# Reading a nanobody interface with a PspA/IM30 family protein

The starting design was a 124-residue nanobody (VHH), and the model could not settle on where it sat on its target, a PspA/IM30 family protein from Parabacteroides distasonis. The target sequence may represent just one domain. However plausible they seem, all structures and binding effects here were predicted, not measured.

Target sequence: MKKILSILRGKKQTERLSELRSQEIMRALDSALNNVEEQKVLADIRYHEEINNLGDDGVNYKSKINQLIEYKETIINADNTIQAINEIKKDLDSEVEDINP

Starting nanobody: QVQLQESGGGLVQAGESLRLSCAASGGTFSDYAMGWFRQAPGKEREFVASISSSGSFSYAMDFVKGRFTISRDNSKNTLYLQMNSLKPEDTAVYYCAAGRGRALNYRPETVDYWGQGTQVTVSS

Predicted complex (target, then binder):
């Protein structure tokens, strides 16, 4: 990655990311992705359990519907965050791939 | 191509314990989230528990929480399910499952690889 970028772009010091920091950025993105994916899985499982319990006796389903909405919102927000992280990773990788379209 | 082989099933009395194992071969075990599903006669396959690829995150469904413990040993490419305080309702074929991503979800269609299953029968 870094060697190819050096050769093809020339060296503009104000535009070049530190080669030492490129790997740290990718690790941070992977850590954030792991955390968001785990949160999504938990919300999805809790949604599934709660939907299966809607018919239980004596339950105020209005409050259960509010819980279901909150779980689904968590899942949607997690999907948006996952997409954003993956696009950032693609942008970082495509700086190398632009050398060989 | 990941291959999964379960073992440790059998016939036990209610209240007893069993430990299921799932040996993985092919591919890199530590890249996969792992889990257990079960299927009782006449029912759909249902999710029991999952564990992340590193083992740092795990979840078990409420109907087994406190009784079943999922774990993995990445140095041995093996997934475990410790089943304590077994009930007749736990009678089922238990399947090892592997998938990409950080954790398996409850949806069986998202599983990439299945084992052949091992029968667990709990008599009252």
């Amino acid at each position: 990655m870094k060697k190819i970028l050096s050769i093809l772009r020339g060296k503009k010091q104000t535009e070049r990311l530190s080669e030492l920091r490129s790997q740290e950025i990718m690790r941070a993105l992977d850590s954030a992705l792991n955390n968001v994916e785990e949160q999504k899985v938990l919300a999805d499982i809790r949604y599934h359990e709660e939907i299966n319990n809607l018919g239980d006796d004596g339950v105020n389903y209005k409050s259960k519907i509010n819980q279901l909405i909150e779980y689904k919102e968590t899942i949607i927000n997690a999907d948006n965050t996952i997409q954003a992280i993956n696009e950032i990773k693609k942008d970082l990788d495509s700086e190398v791939e632009d050398i060989n379209p | 191509q990941v291959q999964l082989q379960e073992s440790g099933g059998g016939l036990v009395q209610a209240g007893e314990s069993l430990r299921l194992s799932c040996a993985a071969s092919g591919g890199t075990f530590s890249d996969y989230a792992m889990g257990w599903f079960r299927q009782a006669p006449g029912k759909e396959r249902e999710f029991v528990a999952s564990i992340s690829s590193s083992g740092s995150f795990s979840y078990a469904m409420d109907f087994v929480k406190g009784r079943f413990t999922i774990s993995r040993d990445n140095s041995k490419n093996t997934l475990y399910l410790q089943m304590n305080s077994l009930k007749p309702e736990d009678t089922a074929v238990y399947y090892c499952a592997a998938g990409r991503g950080r954790a398996l979800n409850y949806r069986p269609e998202t599983v990439d690889y299945w084992g052949q299953g091992t029968q667990v029968t709990v008599s009252s």

Residues are numbered sequentially along each chain, not by an antibody numbering scheme. Every mutation was made in the nanobody, and each mutant was compared with its parent, the best design up to that point.

## CDR3 and CDR2

The first mutant carried Y106→R in CDR3. With the parent unplaced, the tyrosine had no contacts that could be assigned. The predicted consequence was that binding worsened. The arginine mutant had no reliable placement either, so contacts could not explain the difference, and Y106 was retained.

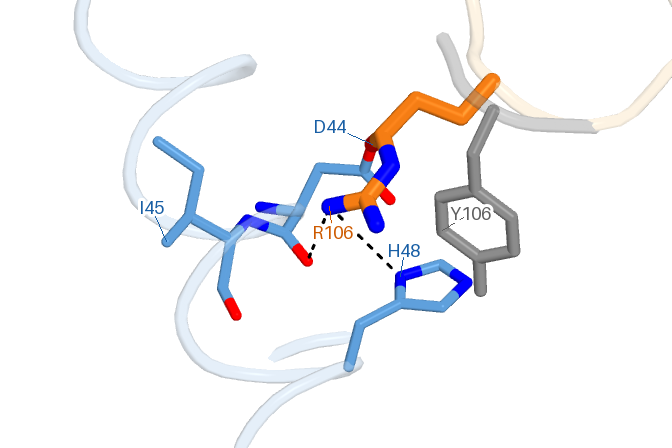
Y106→R near target D44, I45 and H48, with the old binder laid onto the new pose; in all close-ups the old side chain is gray, the new one orange and the target's residues blue. Dashes in these pictures mark polar contacts in a single prediction; the discussion ignores those that don't recur across predictions.

A103→V enlarged a small CDR3 side chain, which likewise had no assignable partners. This was likely an improvement. The complex now took a defined pose on a helical stretch of the target, with V103 resting against target E38 and V41. Valine's branched hydrocarbon probably supplied a nonpolar surface that alanine was too short to offer. This mutant became the parent.

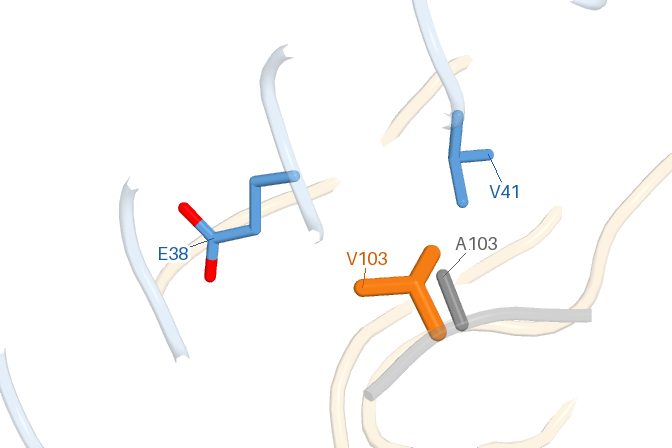
A103→V beside target E38 and V41.

S52→I and F57→Y were made together in CDR2, where S52 had grazed target E38 and F57 had lain against it. The pair made for a much worse predicted binder, with no dependable pose. Added bulk at 52 or the new hydroxyl at 57 might have disturbed the fit around E38, but their effects could not be separated.

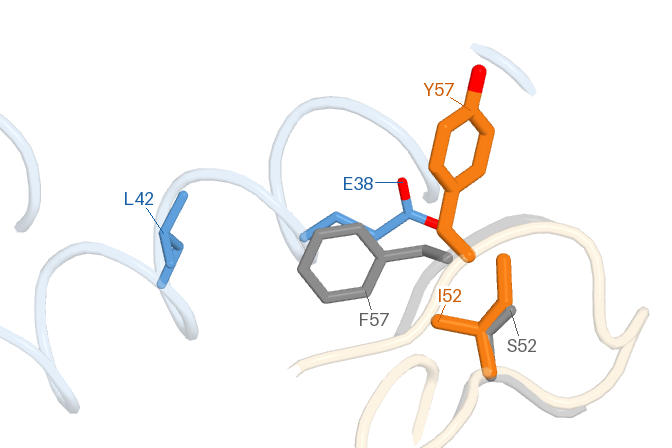
S52→I and F57→Y near target E38 and L42, with the mutant laid onto the parent's pose.

## Position 102 and the surrounding loops

R102→Q removed a positive charge from CDR3. The arginine had lain along target L33, N34 and E37, hydrogen bonding to N34 and forming a salt bridge with E37. In sum, the prediction was a roughly neutral change. Glutamine sat against target N34 and E38 and hydrogen bonded to E38. Either the new contacts compensated for the old, or the salt bridge had been worth little. The parent kept R102.

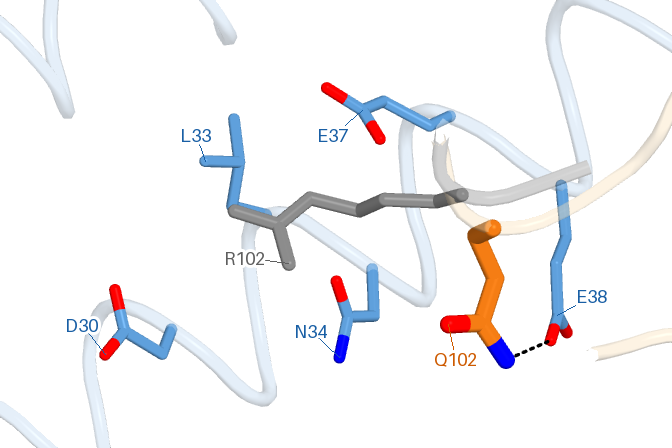
R102→Q among target D30, L33, N34, E37 and E38.

S52→R put a long, positive side chain where serine had only brushed target E38. Binding was predicted to worsen, and the model no longer placed the nanobody with any certainty. Arginine might seem a natural partner for glutamate, but a nearby opposite charge helps only if the side chain fits, and this position may have had little room.

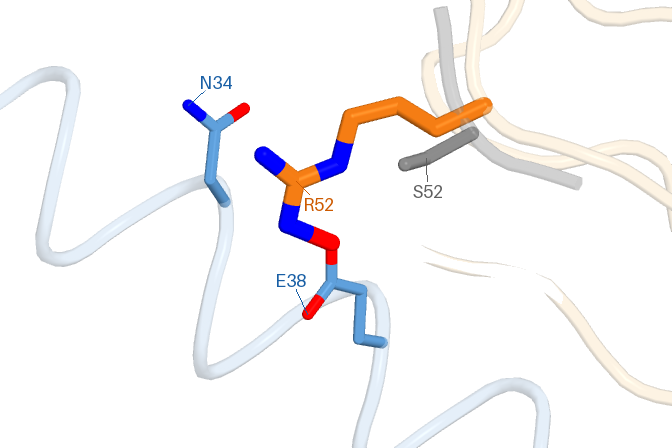
S52→R near target N34 and E38.

Y106→T replaced a CDR3 ring that, in the current parent, lay across target D44, I45 and H48. This was likely a major setback. No well-defined complex remained. Threonine kept a hydroxyl but lacked the reach and flat face of tyrosine, which suggested that covering this patch mattered more than simply offering a polar group.

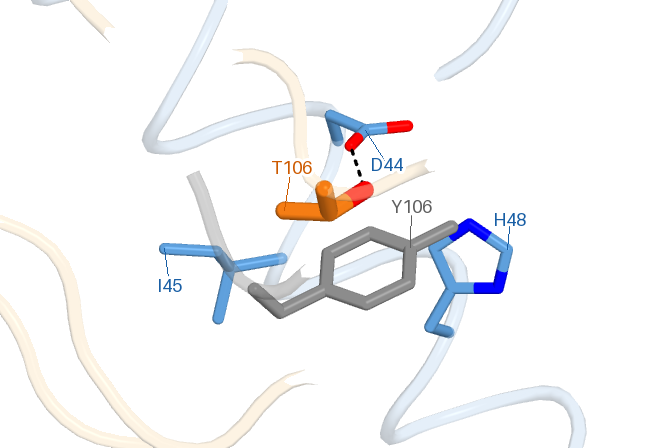
Y106→T beside target D44, I45 and H48.

P108→E changed a CDR3 proline that had no persistent contact with the target. It made for a worse predicted binder, whose position was uncertain. No lost contact accounted for this. Proline restricts the backbone and may have helped shape the loop, or the added negative charge may have been unwelcome near an acidic surface.

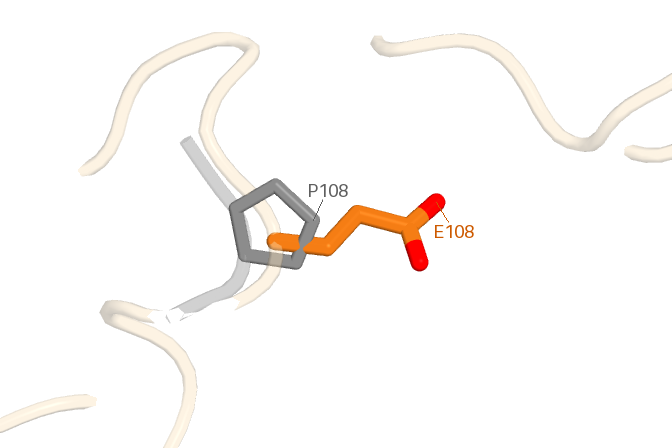
P108→E, with no target residue close enough to be drawn.

R102→D reversed the charge of the arginine that had touched target L33, hydrogen bonded to N34 and paired with E37. The computed verdict was again little change. Aspartate lay against target N34 and E38, even though this brought it close to the like charge of E38. With positive, neutral and negative side chains faring about equally, charge did not appear to govern this position. R102 stayed.

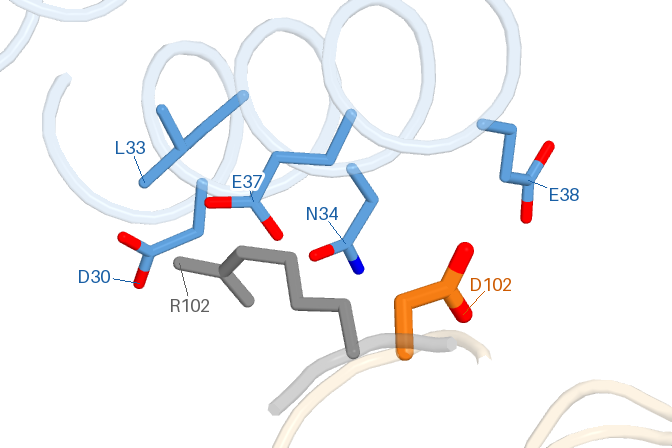
R102→D among target D30, L33, N34, E37 and E38.

F57→L and Y106→V exchanged two aromatic residues for smaller aliphatic ones. F57 had contacted target E38, while Y106 had covered target D44, I45 and H48. Predicted binding fell sharply, and the pose became unreliable. The loss at 106 would be consistent with the threonine result, since valine has a similar shape, but neither mutation could be blamed individually.

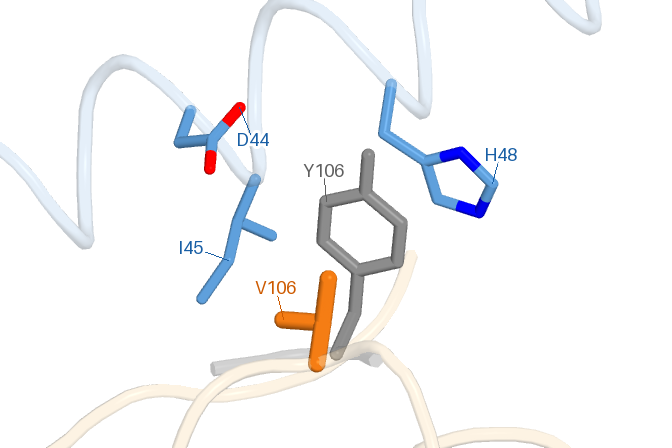
Y106→V near target D44, I45 and H48, with the double mutant laid onto the parent's pose.

L104→F enlarged a CDR3 residue that had made only glancing contact with target V41. This was likely a setback, and the mutant had no settled placement. So light a contact did not explain the result. Leucine may have supported the loop's own shape in a way that a wider, rigid ring could not.

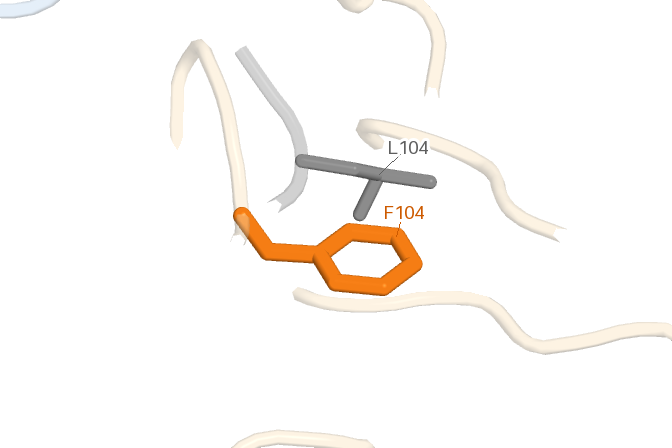
L104→F, with no target residue near enough to be drawn.

R102→H put a compact ring in place of the arginine that stretched along target L33, N34 and E37. Against the target, it made for a far better predicted binder. Histidine nestled against target N34 and E38 and hydrogen bonded to E38. Elsewhere, the nanobody's F57 and Y59 gained contact with target V41, and its V103 with target E37, while Y59 lost a hydrogen bond to target E49.

Glutamine had reached the same partners as histidine without any predicted gain, so the hydrogen bond to E38 was not a sufficient explanation. More plausibly, the ring's shape let the nanobody seat itself more closely around V41. This mutant became the parent.

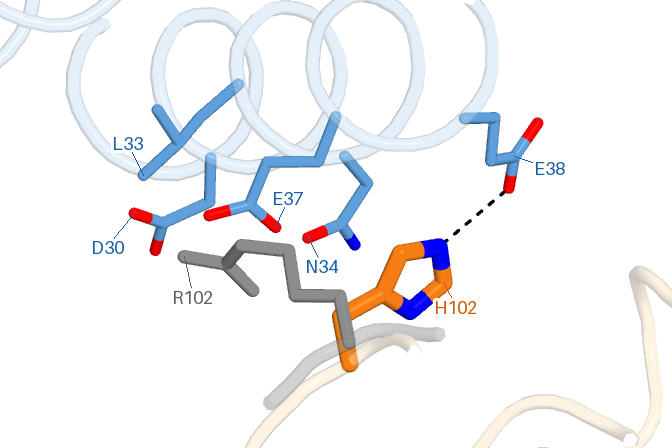
R102→H among target D30, L33, N34, E37 and E38.

## The loops facing target E38 and V41

F57→M and V103→Y altered both loops at once. F57 now lay on target E38, V41 and L42, and V103 on target E37 and V41. The overall prediction was a large setback, with no trustworthy pose. Methionine gave up a flat ring and tyrosine demanded much more space than valine, so either could have upset the packing around V41.

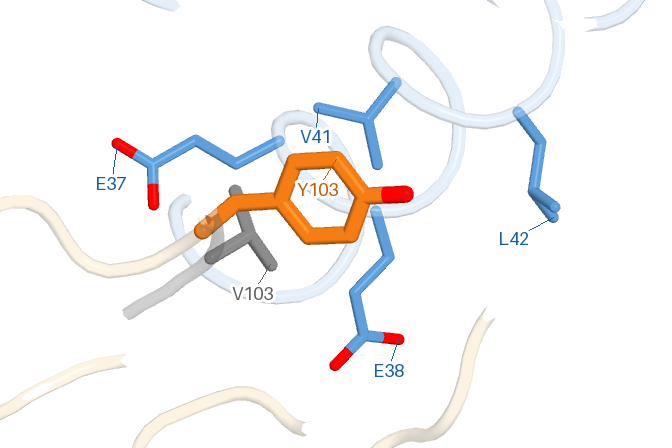
V103→Y near target E37, E38, V41 and L42, with the double mutant laid onto the parent's pose.

H102→S shortened the side chain that sat against target N34 and hydrogen bonded to E38. Binding was predicted to become much worse. Serine still touched target N34, but its hydrogen bond went to E37. The nanobody's F57 and Y59 lost contact with target V41, and its M61 with target I45. Y59 regained its hydrogen bond to target E49, and the nanobody's N105 came to rest on target V41. The changes partly undid those seen with histidine, supporting the idea that position 102 influenced the seating of the whole interface.

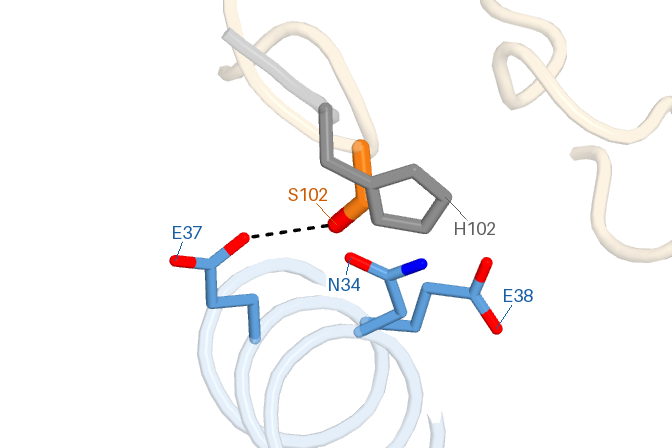
H102→S beside target N34, E37 and E38.

F57→M was then made alone, replacing the ring that covered target E38, V41 and L42. This was likely a severe setback, and the model could not locate the nanobody reliably. A flexible hydrophobic chain apparently could not stand in for the rigid aromatic face. Because this mutation was enough to do such damage, the earlier double mutant revealed little about V103→Y.

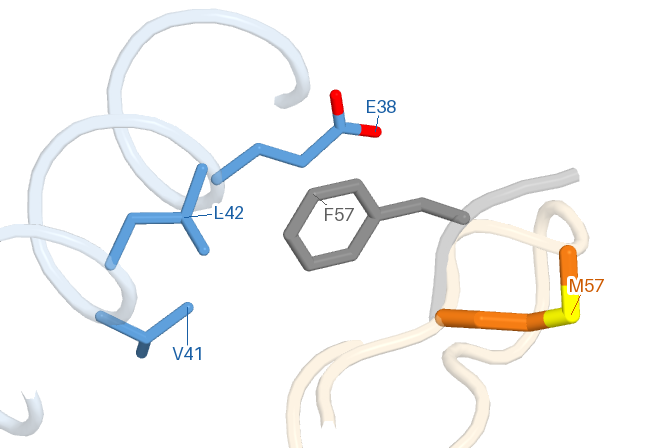
F57→M near target E38, V41 and L42, with the mutant laid onto the parent's pose.

F57→R and R107→H removed that same CDR2 ring together with a CDR3 arginine that formed a salt bridge with target D44. They made for a far worse predicted binder, without a defined pose. A charged group would suit target V41 and L42 poorly, and mostly neutral histidine would be a weaker partner for D44. The share belonging to each mutation remained unknown.

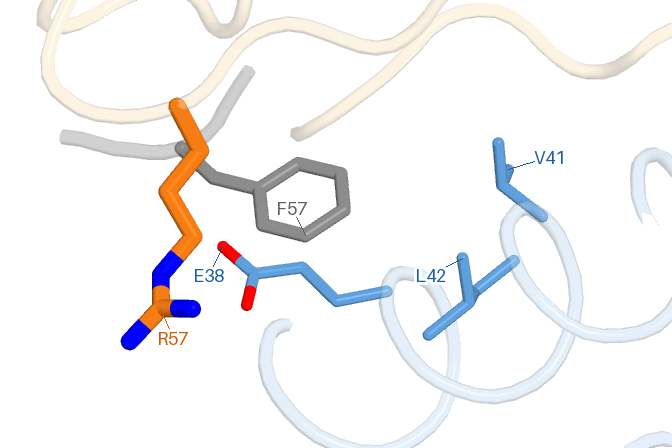
F57→R, from the double mutant, near target E38, V41 and L42.

## The patch around target D44, and neighboring loop positions

N105→S and Y106→H changed adjacent CDR3 residues. N105 had hydrogen bonded to target D44, and Y106 had lain over target D44, I45 and H48. Taken together, they were a predicted improvement. S105 only skimmed target V41 and D44, while H106 preserved tyrosine's packing partners and added a hydrogen bond to D44.

That bond had in effect passed from position 105 to 106. Unlike arginine, threonine or valine, histidine retained an aromatic ring, which may have let it cover the patch while also engaging the carboxylate. Neither mutation was tested alone, so the credit belonged to the pair, and both passed into the new parent.

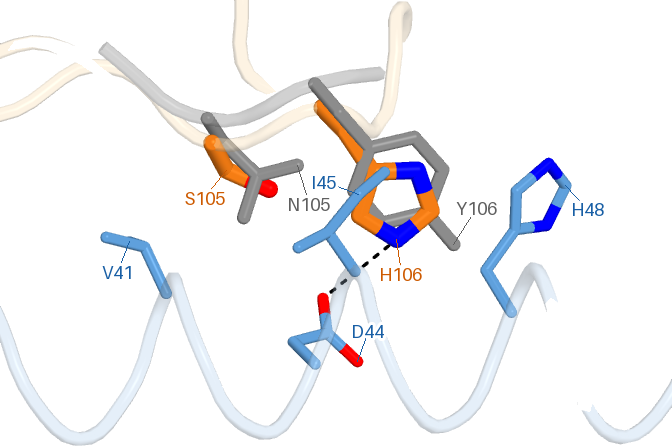
N105→S and Y106→H beside target V41, D44, I45 and H48.

F57→E introduced an acid in place of the ring lying on target E38, V41 and L42. Predicted binding dropped steeply, and no convincing pose survived. As with methionine, the aromatic surface was gone. Glutamate probably added further costs by facing the like charge of E38 and the nonpolar V41 and L42.

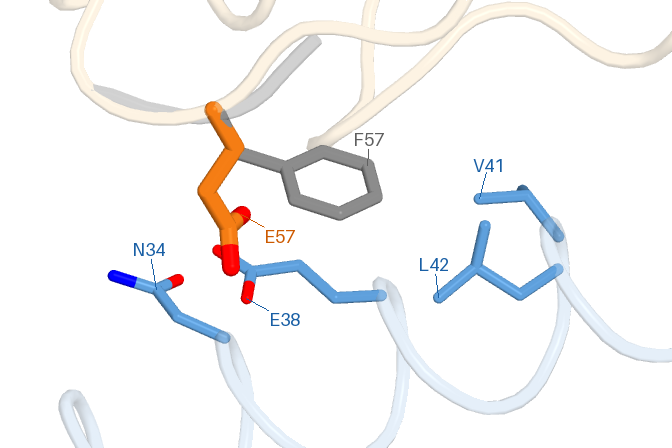
F57→E near target N34, E38, V41 and L42, with the mutant laid onto the parent's pose.

D31→S in CDR1 was combined with the reversion H102→R. D31 had no lasting target contact, whereas H102 touched target N34 and E38 and hydrogen bonded to the latter. The combination was likely a major setback. S31 also stayed clear of the target, and R102 touched only N34. The nanobody's F57 and Y59 again lost target V41, its M61 lost target I45, and its Y59 bonded to target E49. The resemblance to H102→S pointed toward the missing histidine, although a contribution from D31→S could not be excluded.

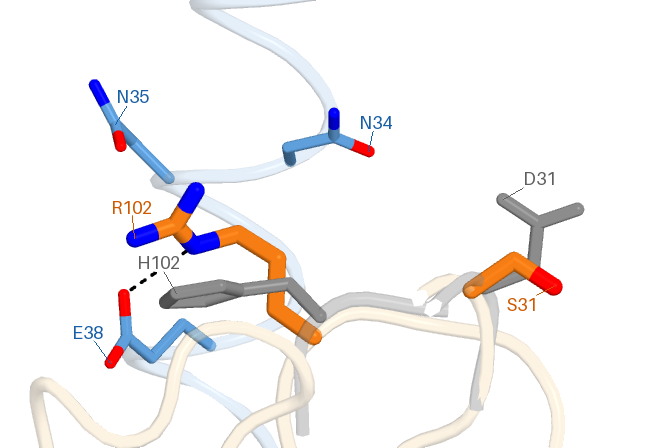
H102→R and D31→S, with target N34, N35 and E38 drawn and the old binder laid onto the new pose.

L104→Y placed a ring where leucine had just brushed target V41. It made for a much worse predicted binder, which could not be positioned with confidence. Direct contacts again offered little explanation, but the phenylalanine and tyrosine results together suggested that this part of the loop could not easily accommodate aromatic bulk.

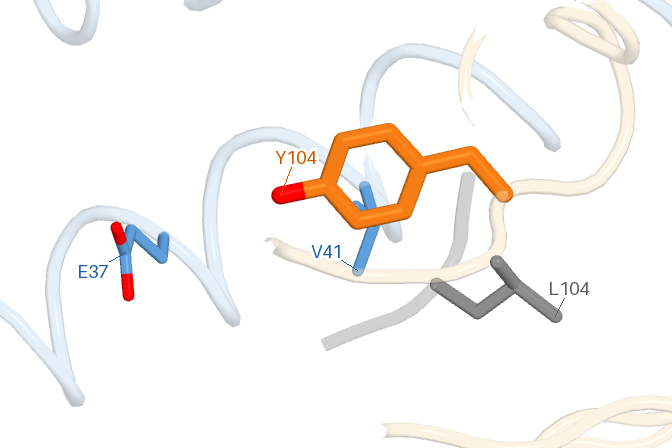
L104→Y near target E37 and V41, with the mutant laid onto the parent's pose.

## The interface as a whole

The best design carried R102→H, A103→V, N105→S and Y106→H, all in CDR3. It was predicted to bind far better than the starting nanobody, and its modelled interface was well defined.

Final nanobody: QVQLQESGGGLVQAGESLRLSCAASGGTFSDYAMGWFRQAPGKEREFVASISSSGSFSYAMDFVKGRFTISRDNSKNTLYLQMNSLKPEDTAVYYCAAGRGHVLSHRPETVDYWGQGTQVTVSS

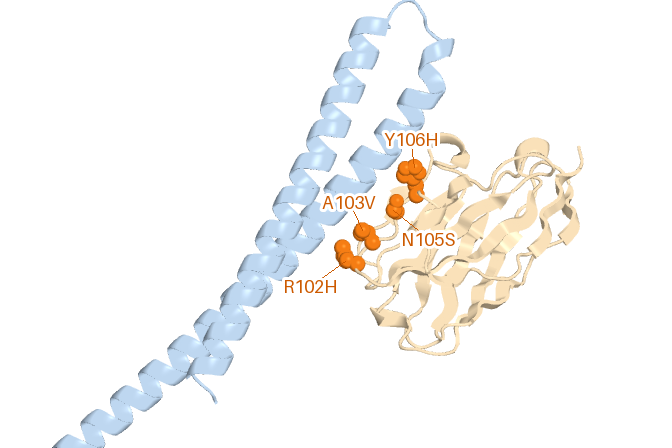
The whole final complex, with the target pale blue, the nanobody pale orange and the side chains that differ from the start shown as orange spheres.

The target offered a helical surface with a nonpolar center, V41, L42 and I45, bordered by the acidic E37, E38, D44 and E49. The nanobody covered that center with F57, Y59, V103 and H106, helped by framework residues F47 and M61 on target I45. M61 also reached target H48 and E49, and the nanobody's D62 made a backbone hydrogen bond to E49 despite their like charges. F47, Y59, M61 and D62 were never mutated, so their preferences remained untested.

The predictions favored nonpolar packing at the center and compact, hydrogen-bonding rings at the acidic edges. In the nanobody, that meant phenylalanine at 57 over target E38, V41 and L42, valine at 103 beside target V41, and histidine at 102 against target N34 and E38. At 106 they favored an aromatic ring over target D44, I45 and H48, with the best result coming from histidine paired with serine at 105. R107 supplied a salt bridge to target D44 while lying near the like charge of target K72, though its individual value was never isolated.

The predictions argued against replacing F57, shrinking 106 to a short branched residue, enlarging S52, putting an aromatic ring at 104 or exchanging P108 for an acid. Nor did they reward positive charge for its own sake: arginine fared worse than the parent's residue at 52 and 106, and far worse than histidine at 102. On this acidic target, the modelled preference was for side chains of the right shape.